An arginine in a loop near the end of the target chain marks one side of this binding site, offering a positive charge on a long, flexible arm. The target is an MGMT family protein from Eubacteriales, possibly a single domain of it, and the binder is a helical minibinder of 72 residues.

Target sequence: MPDPGLYGRIYALCAAIPRGKVATYGQLALLCGHPRAARLVGQAMRHAPAGLPCHRVIRADGSMAPGDAFGGQGLQQKMLEDEGVVFLANGHVDLAISRWDGKIYSVPAE

Starting binder: SQADRLRRRFERIGIRIRRNYRRTGDTNAFLDEVDAALEAIEAAFDEYVANGGTDLTYDELASVFIDAARNA

The two are predicted to dock like this:
């Protein structure tokens, strides 16, 4: 069973993603620090409250959520392009340029 | 057991990824490797279930990796 507070933690991390940057589902799972996998992060994003920048959360290969996730095909990409997110020719986000560095996953020990 | 071998495999991967990040400071490489490992976990778990495995959940396997990569 997921921790009852896990969704809140995921949503707080999502809210922290800067305009013009993106994060992957796996990155959020790591930053959350809870042992639940990227699948749980995906579920959290589908049920997210209005007003969270869920369009900034993308797949590991830089591809968008399924086409109807944000009200229609291509709407997530348009939202990200309007924010200055850089895309490759294949339509995936250029994670080398546009990925949020987060810093909150810094490891204090060894 | 097959379940134990999977746990050890992905624990070791998490440790290696963390160690590489500490050595290089390369955040994008670290996150790329985390994403790749989580995809590999999904594939390995699906194979484990397809071969009749019942002693491991996806959440357990993913958590072993995440804990190791975070140095929790």
């Amino acid at each position: 069973m997921p921790d009852p507070g896990l969704y809140g933690r995921i949503y707080a991390l999502c809210a922290a993603i800067p305009r013009g940057k993106v994060a992957t589902y796996g990155q959020l799972a790591l930053l959350c620090g809870h042992p639940r996998a990227a699948r749980l992060v995906g579920q959290a994003m589908r049920h997210a409250p209005a007003g969270l920048p869920c369009h900034r959360v993308i797949r590991a290969d830089g591809s968008m959520a399924p086409g109807d996730a944000f009200g229609g095909q291509g709407l997530q990409q348009k939202m990200l392009e309007d924010e200055g997110v850089v895309f490759l020719a294949n339509g995936h986000v250029d994670l080398a340029i546009s990925r949020w560095d987060g810093k909150i996953y810094s490891v204090p020990a060894e | 057991s097959q379940a134990d071998r999977l746990r050890r495999r992905f624990e070791r991967i998490g440790i290696r990824i963390r160690r590489n990040y500490r050595r290089t400071g390369d955040t994008n490489a670290f996150l790329d490797e985390v994403d790749a490992a989580l995809e590999a976990i999904e594939a390995a778990f699906d194979e484990y279930v397809a071969n009749g495995g019942t002693d491991l959940t996806y959440d357990e396997l993913a958590s072993v990796f995440i804990d190791a990569a975070r140095n929790a």

That arginine, the target's R99, initially forms salt bridges with D32 and D35 of the binder's second helix. The same helix runs past the target's G26, Q27 and L30 to R39, while the third helix meets the target's loop around P35. Each edit is made on the best binder so far, called the working design, and compared with it. All structures and effects come from computation, with interfaces scored rather than tested in the laboratory.

## Design 1: L38F

L38F, in the second helix, is plainly superior by the score. Leucine rests on the target's G26, whereas phenylalanine covers A29 as well. These small residues leave room on the target's helix, which the ring probably fills more fully. The gain comes despite the loss of a salt bridge between the binder's D46 and the target's R39. F38 is carried forward.

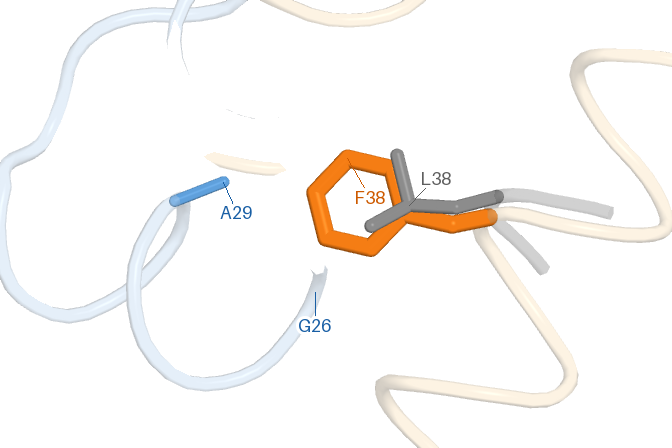
L38F beside the target's G26 and A29, with the old side chain gray, the new one orange and target residues blue. Each close-up shows one of several predicted models, with close polar atoms joined by dashes; the text follows the consensus of the predictions, so the two can differ.

## Design 2: L31I

With L31I, also in the second helix, the design is far inferior. The binder's leucine lies against the target's Q27 and R99; the isoleucine variant has no reliable pose. Branching next to the backbone may spoil the fit, although size and hydrophobicity hardly change.

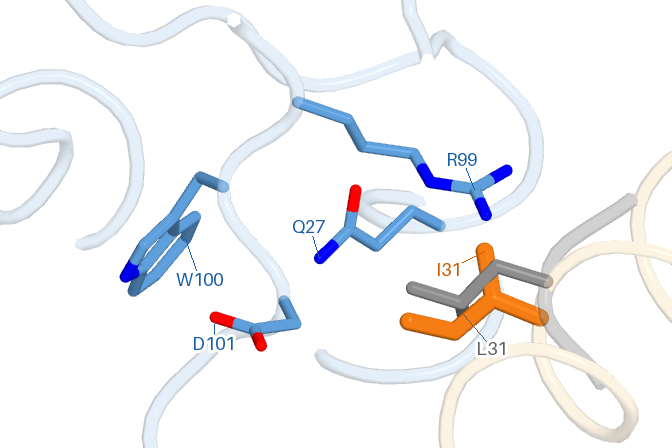
L31I near the target's Q27, R99, W100 and D101.

## Design 3: Y21I

Y21I scores as markedly inferior. This first-helix tyrosine has no persistent contact with the target, yet replacing it leaves the binder's placement uncertain. The contacts do not explain the loss.

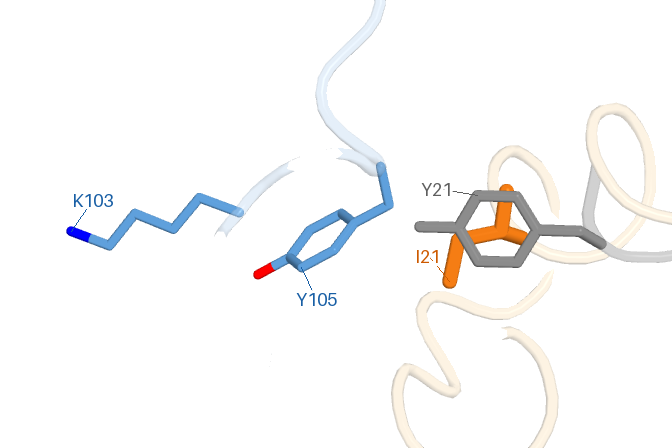
Y21I with the target's K103 and Y105.

## Design 4: I66F

I66F, in the third helix, is inferior by a wide margin. In the working design isoleucine sits against the target's G33, but with phenylalanine no dependable complex emerges. A glycine lets a partner approach its backbone closely, perhaps too closely here to admit a ring.

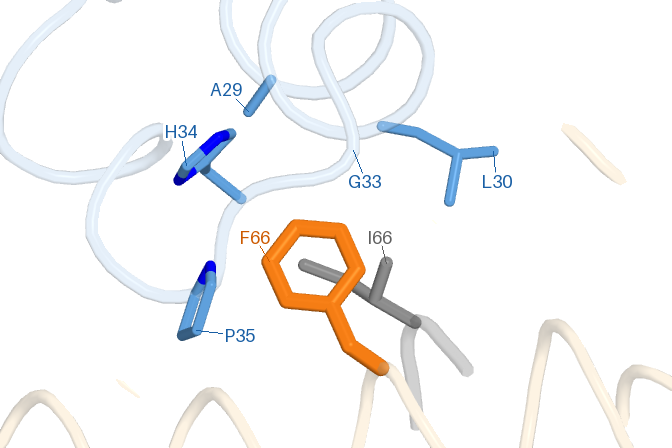
I66F beside the target's L30, G33, H34 and P35.

## Design 5: A69L

The score rates A69L far inferior. This third-helix alanine only grazes the target's L30, and the leucine variant cannot be docked with confidence. A light contact need not mean that there is a cavity to fill.

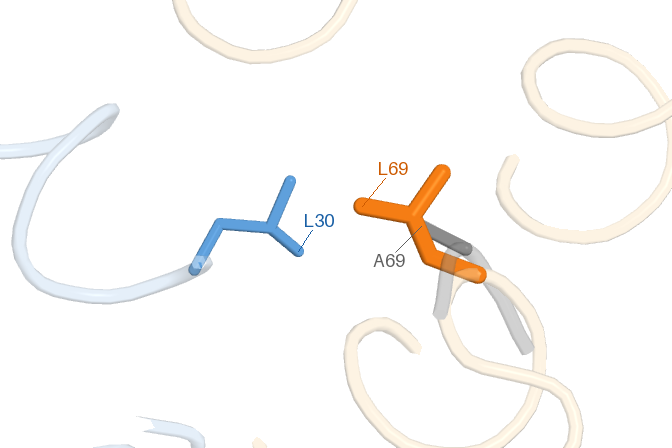
A69L overlaid on the earlier pose, next to the target's L30.

## Design 6: L31D

L31D is strongly inferior by the score. Leucine's packing on the target's Q27 and R99 gives way to an uncertain pose. Although an acid could in principle pair with that arginine, short, charged aspartate probably replaces too little of the nonpolar surface.

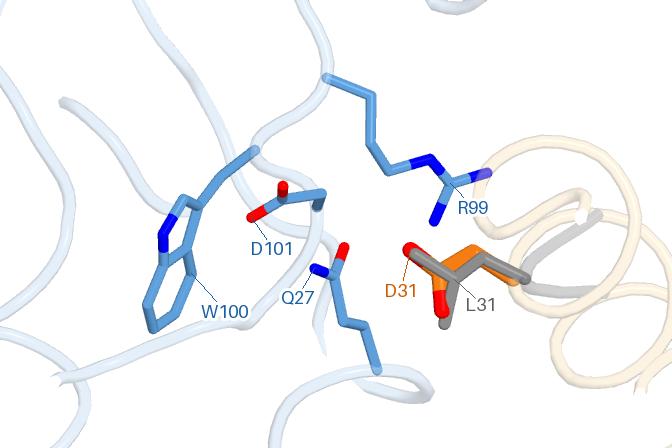
L31D overlaid on the earlier pose, near the target's Q27, R99 and D101.

## Design 7: D59Y

D59Y, in the third helix, gives a clearly inferior design. Aspartate both touches the target's R36 and forms a salt bridge with it. Tyrosine keeps the contact and adds P35, but carries no charge. The extra packing apparently fails to repay the lost ion pair.

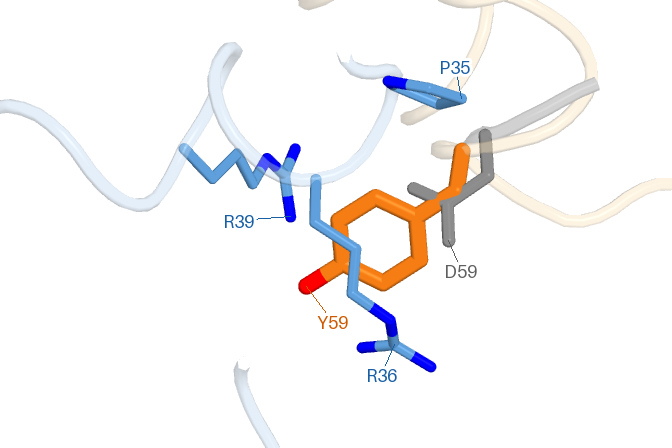
D59Y with the target's P35, R36 and R39.

## Design 8: V34W

For V34W the score is far inferior. This second-helix valine packs against the target's L30, while tryptophan yields no trustworthy arrangement of the two chains. The indole is probably too bulky for the space between the helices.

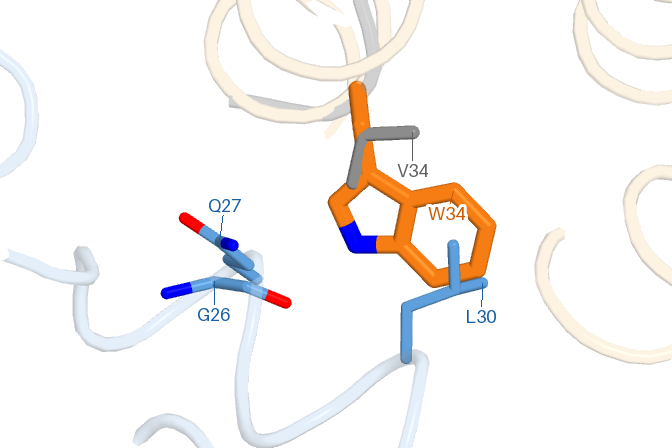
V34W overlaid on the earlier pose, facing the target's G26, Q27 and L30.

## Design 9: A62F

A62F also proves heavily inferior. The third-helix alanine just brushes the target's P35, and with phenylalanine the pose becomes doubtful. The ring may crowd the loop that this helix has to lie along.

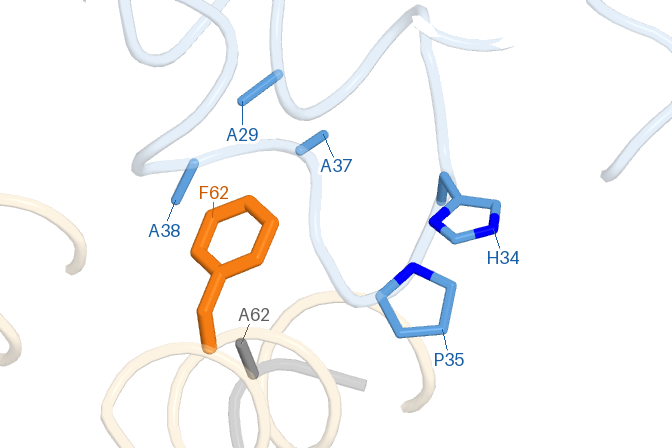
A62F among the target's A29, H34, P35 and A38.

## Design 10: L31E

L31E is far inferior by the score. Glutamate reaches farther than aspartate, but it too leaves no reliable pose in place of leucine's contacts with the target's Q27 and R99. Two unfavorable acids suggest that negative charge suits this spot poorly, possibly because the target's D101 is close by.

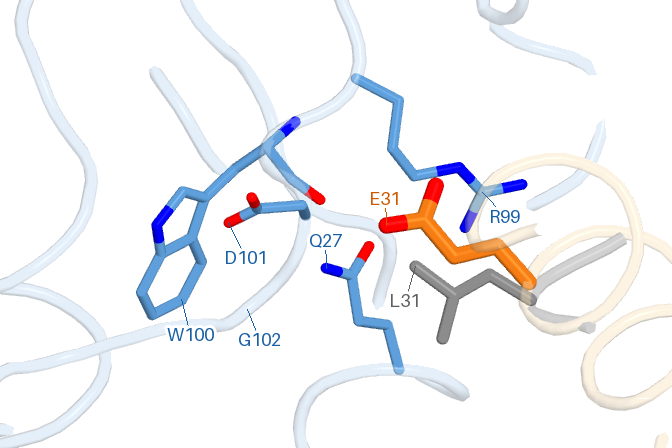
L31E overlaid on the earlier pose, near the target's Q27, R99 and D101.

## Design 11: V34L

V34L comes out sharply inferior. Valine's contact with the target's L30 is again exchanged for an unsettled complex. Since even one extra carbon is poorly tolerated, this result and the tryptophan one both point to a tight space.

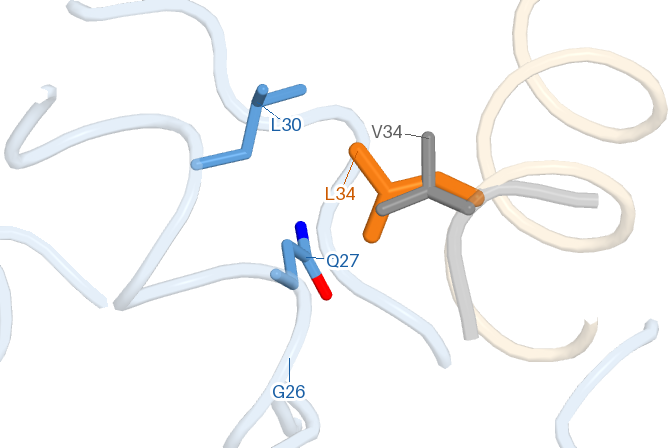
V34L facing the target's G26, Q27 and L30.

## Design 12: L31Y

L31Y is far superior by the score. Tyrosine packs on the same target residues as leucine, Q27 and R99, so no new partner explains the gain. A flat ring may lie better against their amide and guanidinium groups, perhaps with a cation–π attraction to the arginine. It also avoids both isoleucine's early branch and the charge of the acids. Y31 joins F38 in the working design.

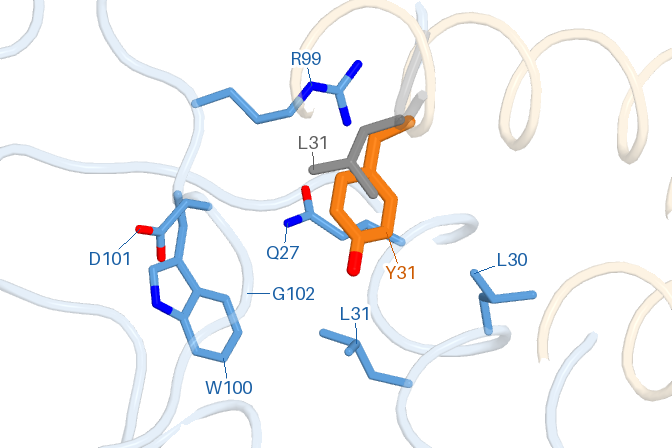
L31Y with the target's Q27, L30, R99 and D101.

## Design 13: F45Y

F45Y leaves the score essentially unchanged. Either ring at this second-helix position merely skims the target's R39, and the added hydroxyl seems to find no useful partner. The working design keeps phenylalanine.

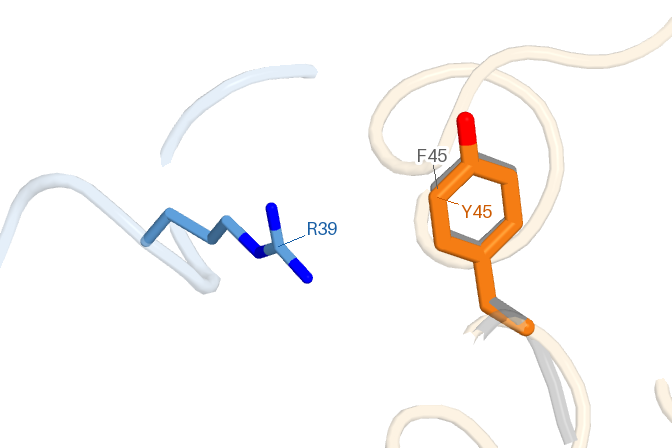
F45Y beside the target's R39.

## Design 14: I15R

I15R, in the first helix, is about level with the working design and is not retained. Neither side chain stays in touch with the target, which likely explains why such a large chemical change matters so little.

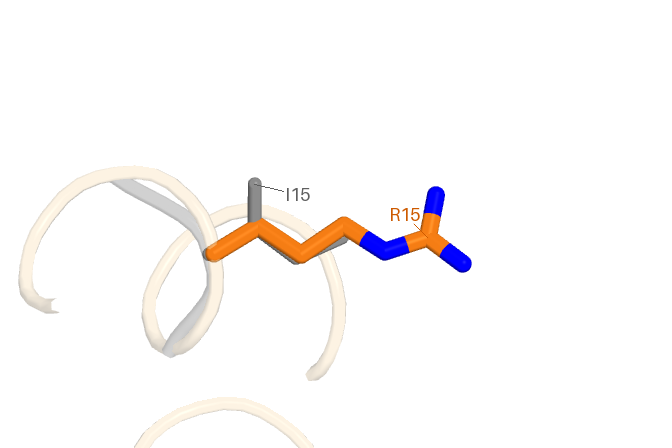
I15R, with no target residue close enough to draw.

## Design 15: V49L

By the score, V49L makes no real difference. Valine and leucine both remain clear of the target at this second-helix position, so the added bulk has nothing there to engage. Valine stays.

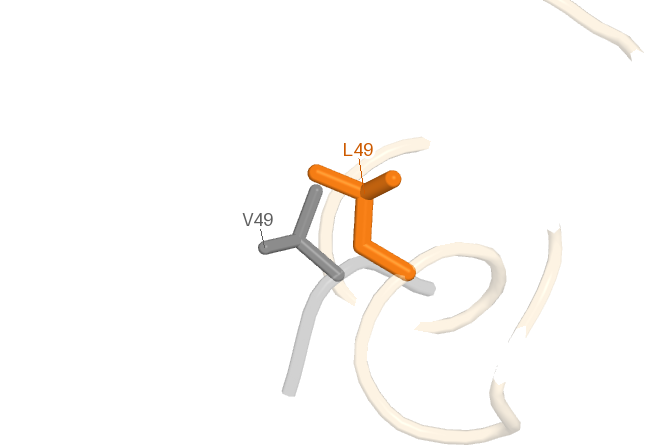
V49L, with no target residue near enough to appear.

## Design 16: Y58W

Y58W, in the third helix, is plainly inferior. Tyrosine packs against the target's A38 and R39, whereas tryptophan holds only R39. The larger ring system apparently cannot settle against both.

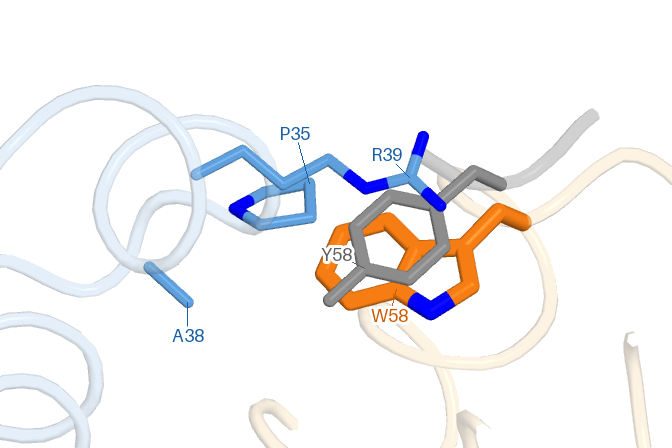
Y58W with the target's P35, A38 and R39.

## Design 17: F30Y

The score for F30Y is comparable to that of the working design. Both rings pack from the second helix onto the target's L30, so the hydroxyl appears to be tolerated without contributing. The edit is not carried forward.

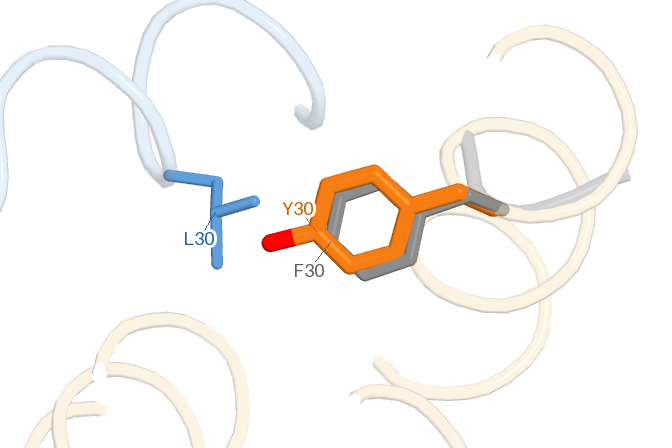
F30Y against the target's L30.

## Design 18: F38V

F38V is inferior by a large margin. The binder's phenylalanine now spans the target's G26, A29 and A38, while valine scarcely reaches G26. Together with the leucine result, this suggests that the patch rewards a side chain large enough to cover it.

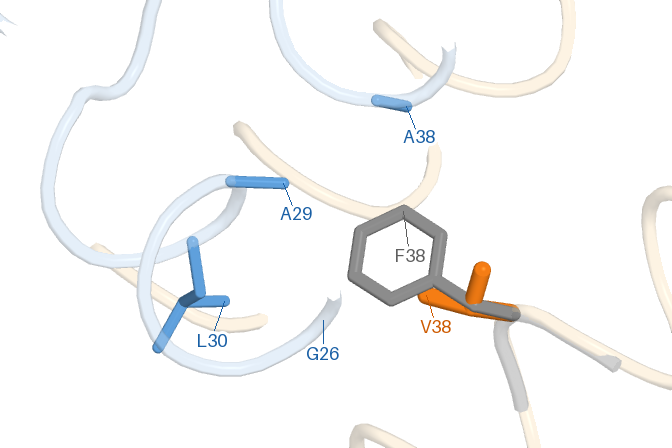
F38V near the target's G26, A29, L30 and A38.

## What the target wants

The best design overall is design 12, carrying L31Y+L38F. It is far superior to the starting binder by the score, and its interface is predicted with confidence.

Final binder: SQADRLRRRFERIGIRIRRNYRRTGDTNAFYDEVDAAFEAIEAAFDEYVANGGTDLTYDELASVFIDAARNA

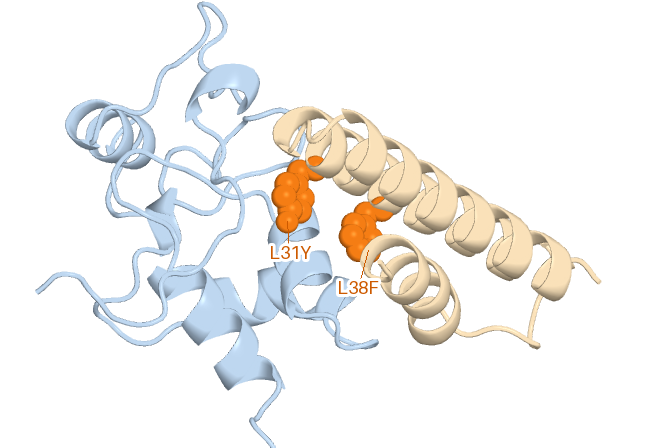
The final complex, with the target pale blue, the binder pale orange and the side chains changed from the start as orange spheres.

The predictions favor two aromatic anchors on the binder's second helix: tyrosine at 31 against the target's Q27 and R99, and phenylalanine at 38 over its G26, A29 and A38. Between them they favor compact valine at 34, against the target's L30, which accepts either phenylalanine or tyrosine from binder position 30. On the third helix, the preferred residues are tyrosine at 58, aspartate at 59 facing the target's R36, isoleucine at 66 and alanine at 62 and 69.

Polar contacts complete the modelled interface, although no edit tests them individually. The binder's D32 and D35 pair with the target's R99, and its E42 with R39. Hydrogen bonds run from the binder's D35 to the target's T24, from N28 to the backbone of the target's A96, and from R70 to the backbone of the target's L30 and L31.

The predictions argue against acids or isoleucine at binder position 31, a small side chain at 38, and added bulk at 34, 58, 62, 66 or 69. They also discourage trading the charge at 59 for a ring, or replacing Y21 with isoleucine. The edits tried at 15, 45 and 49 offer no gain. Rings are favored where the target appears to leave room for them, and compact side chains where the two chains already seem to fit closely.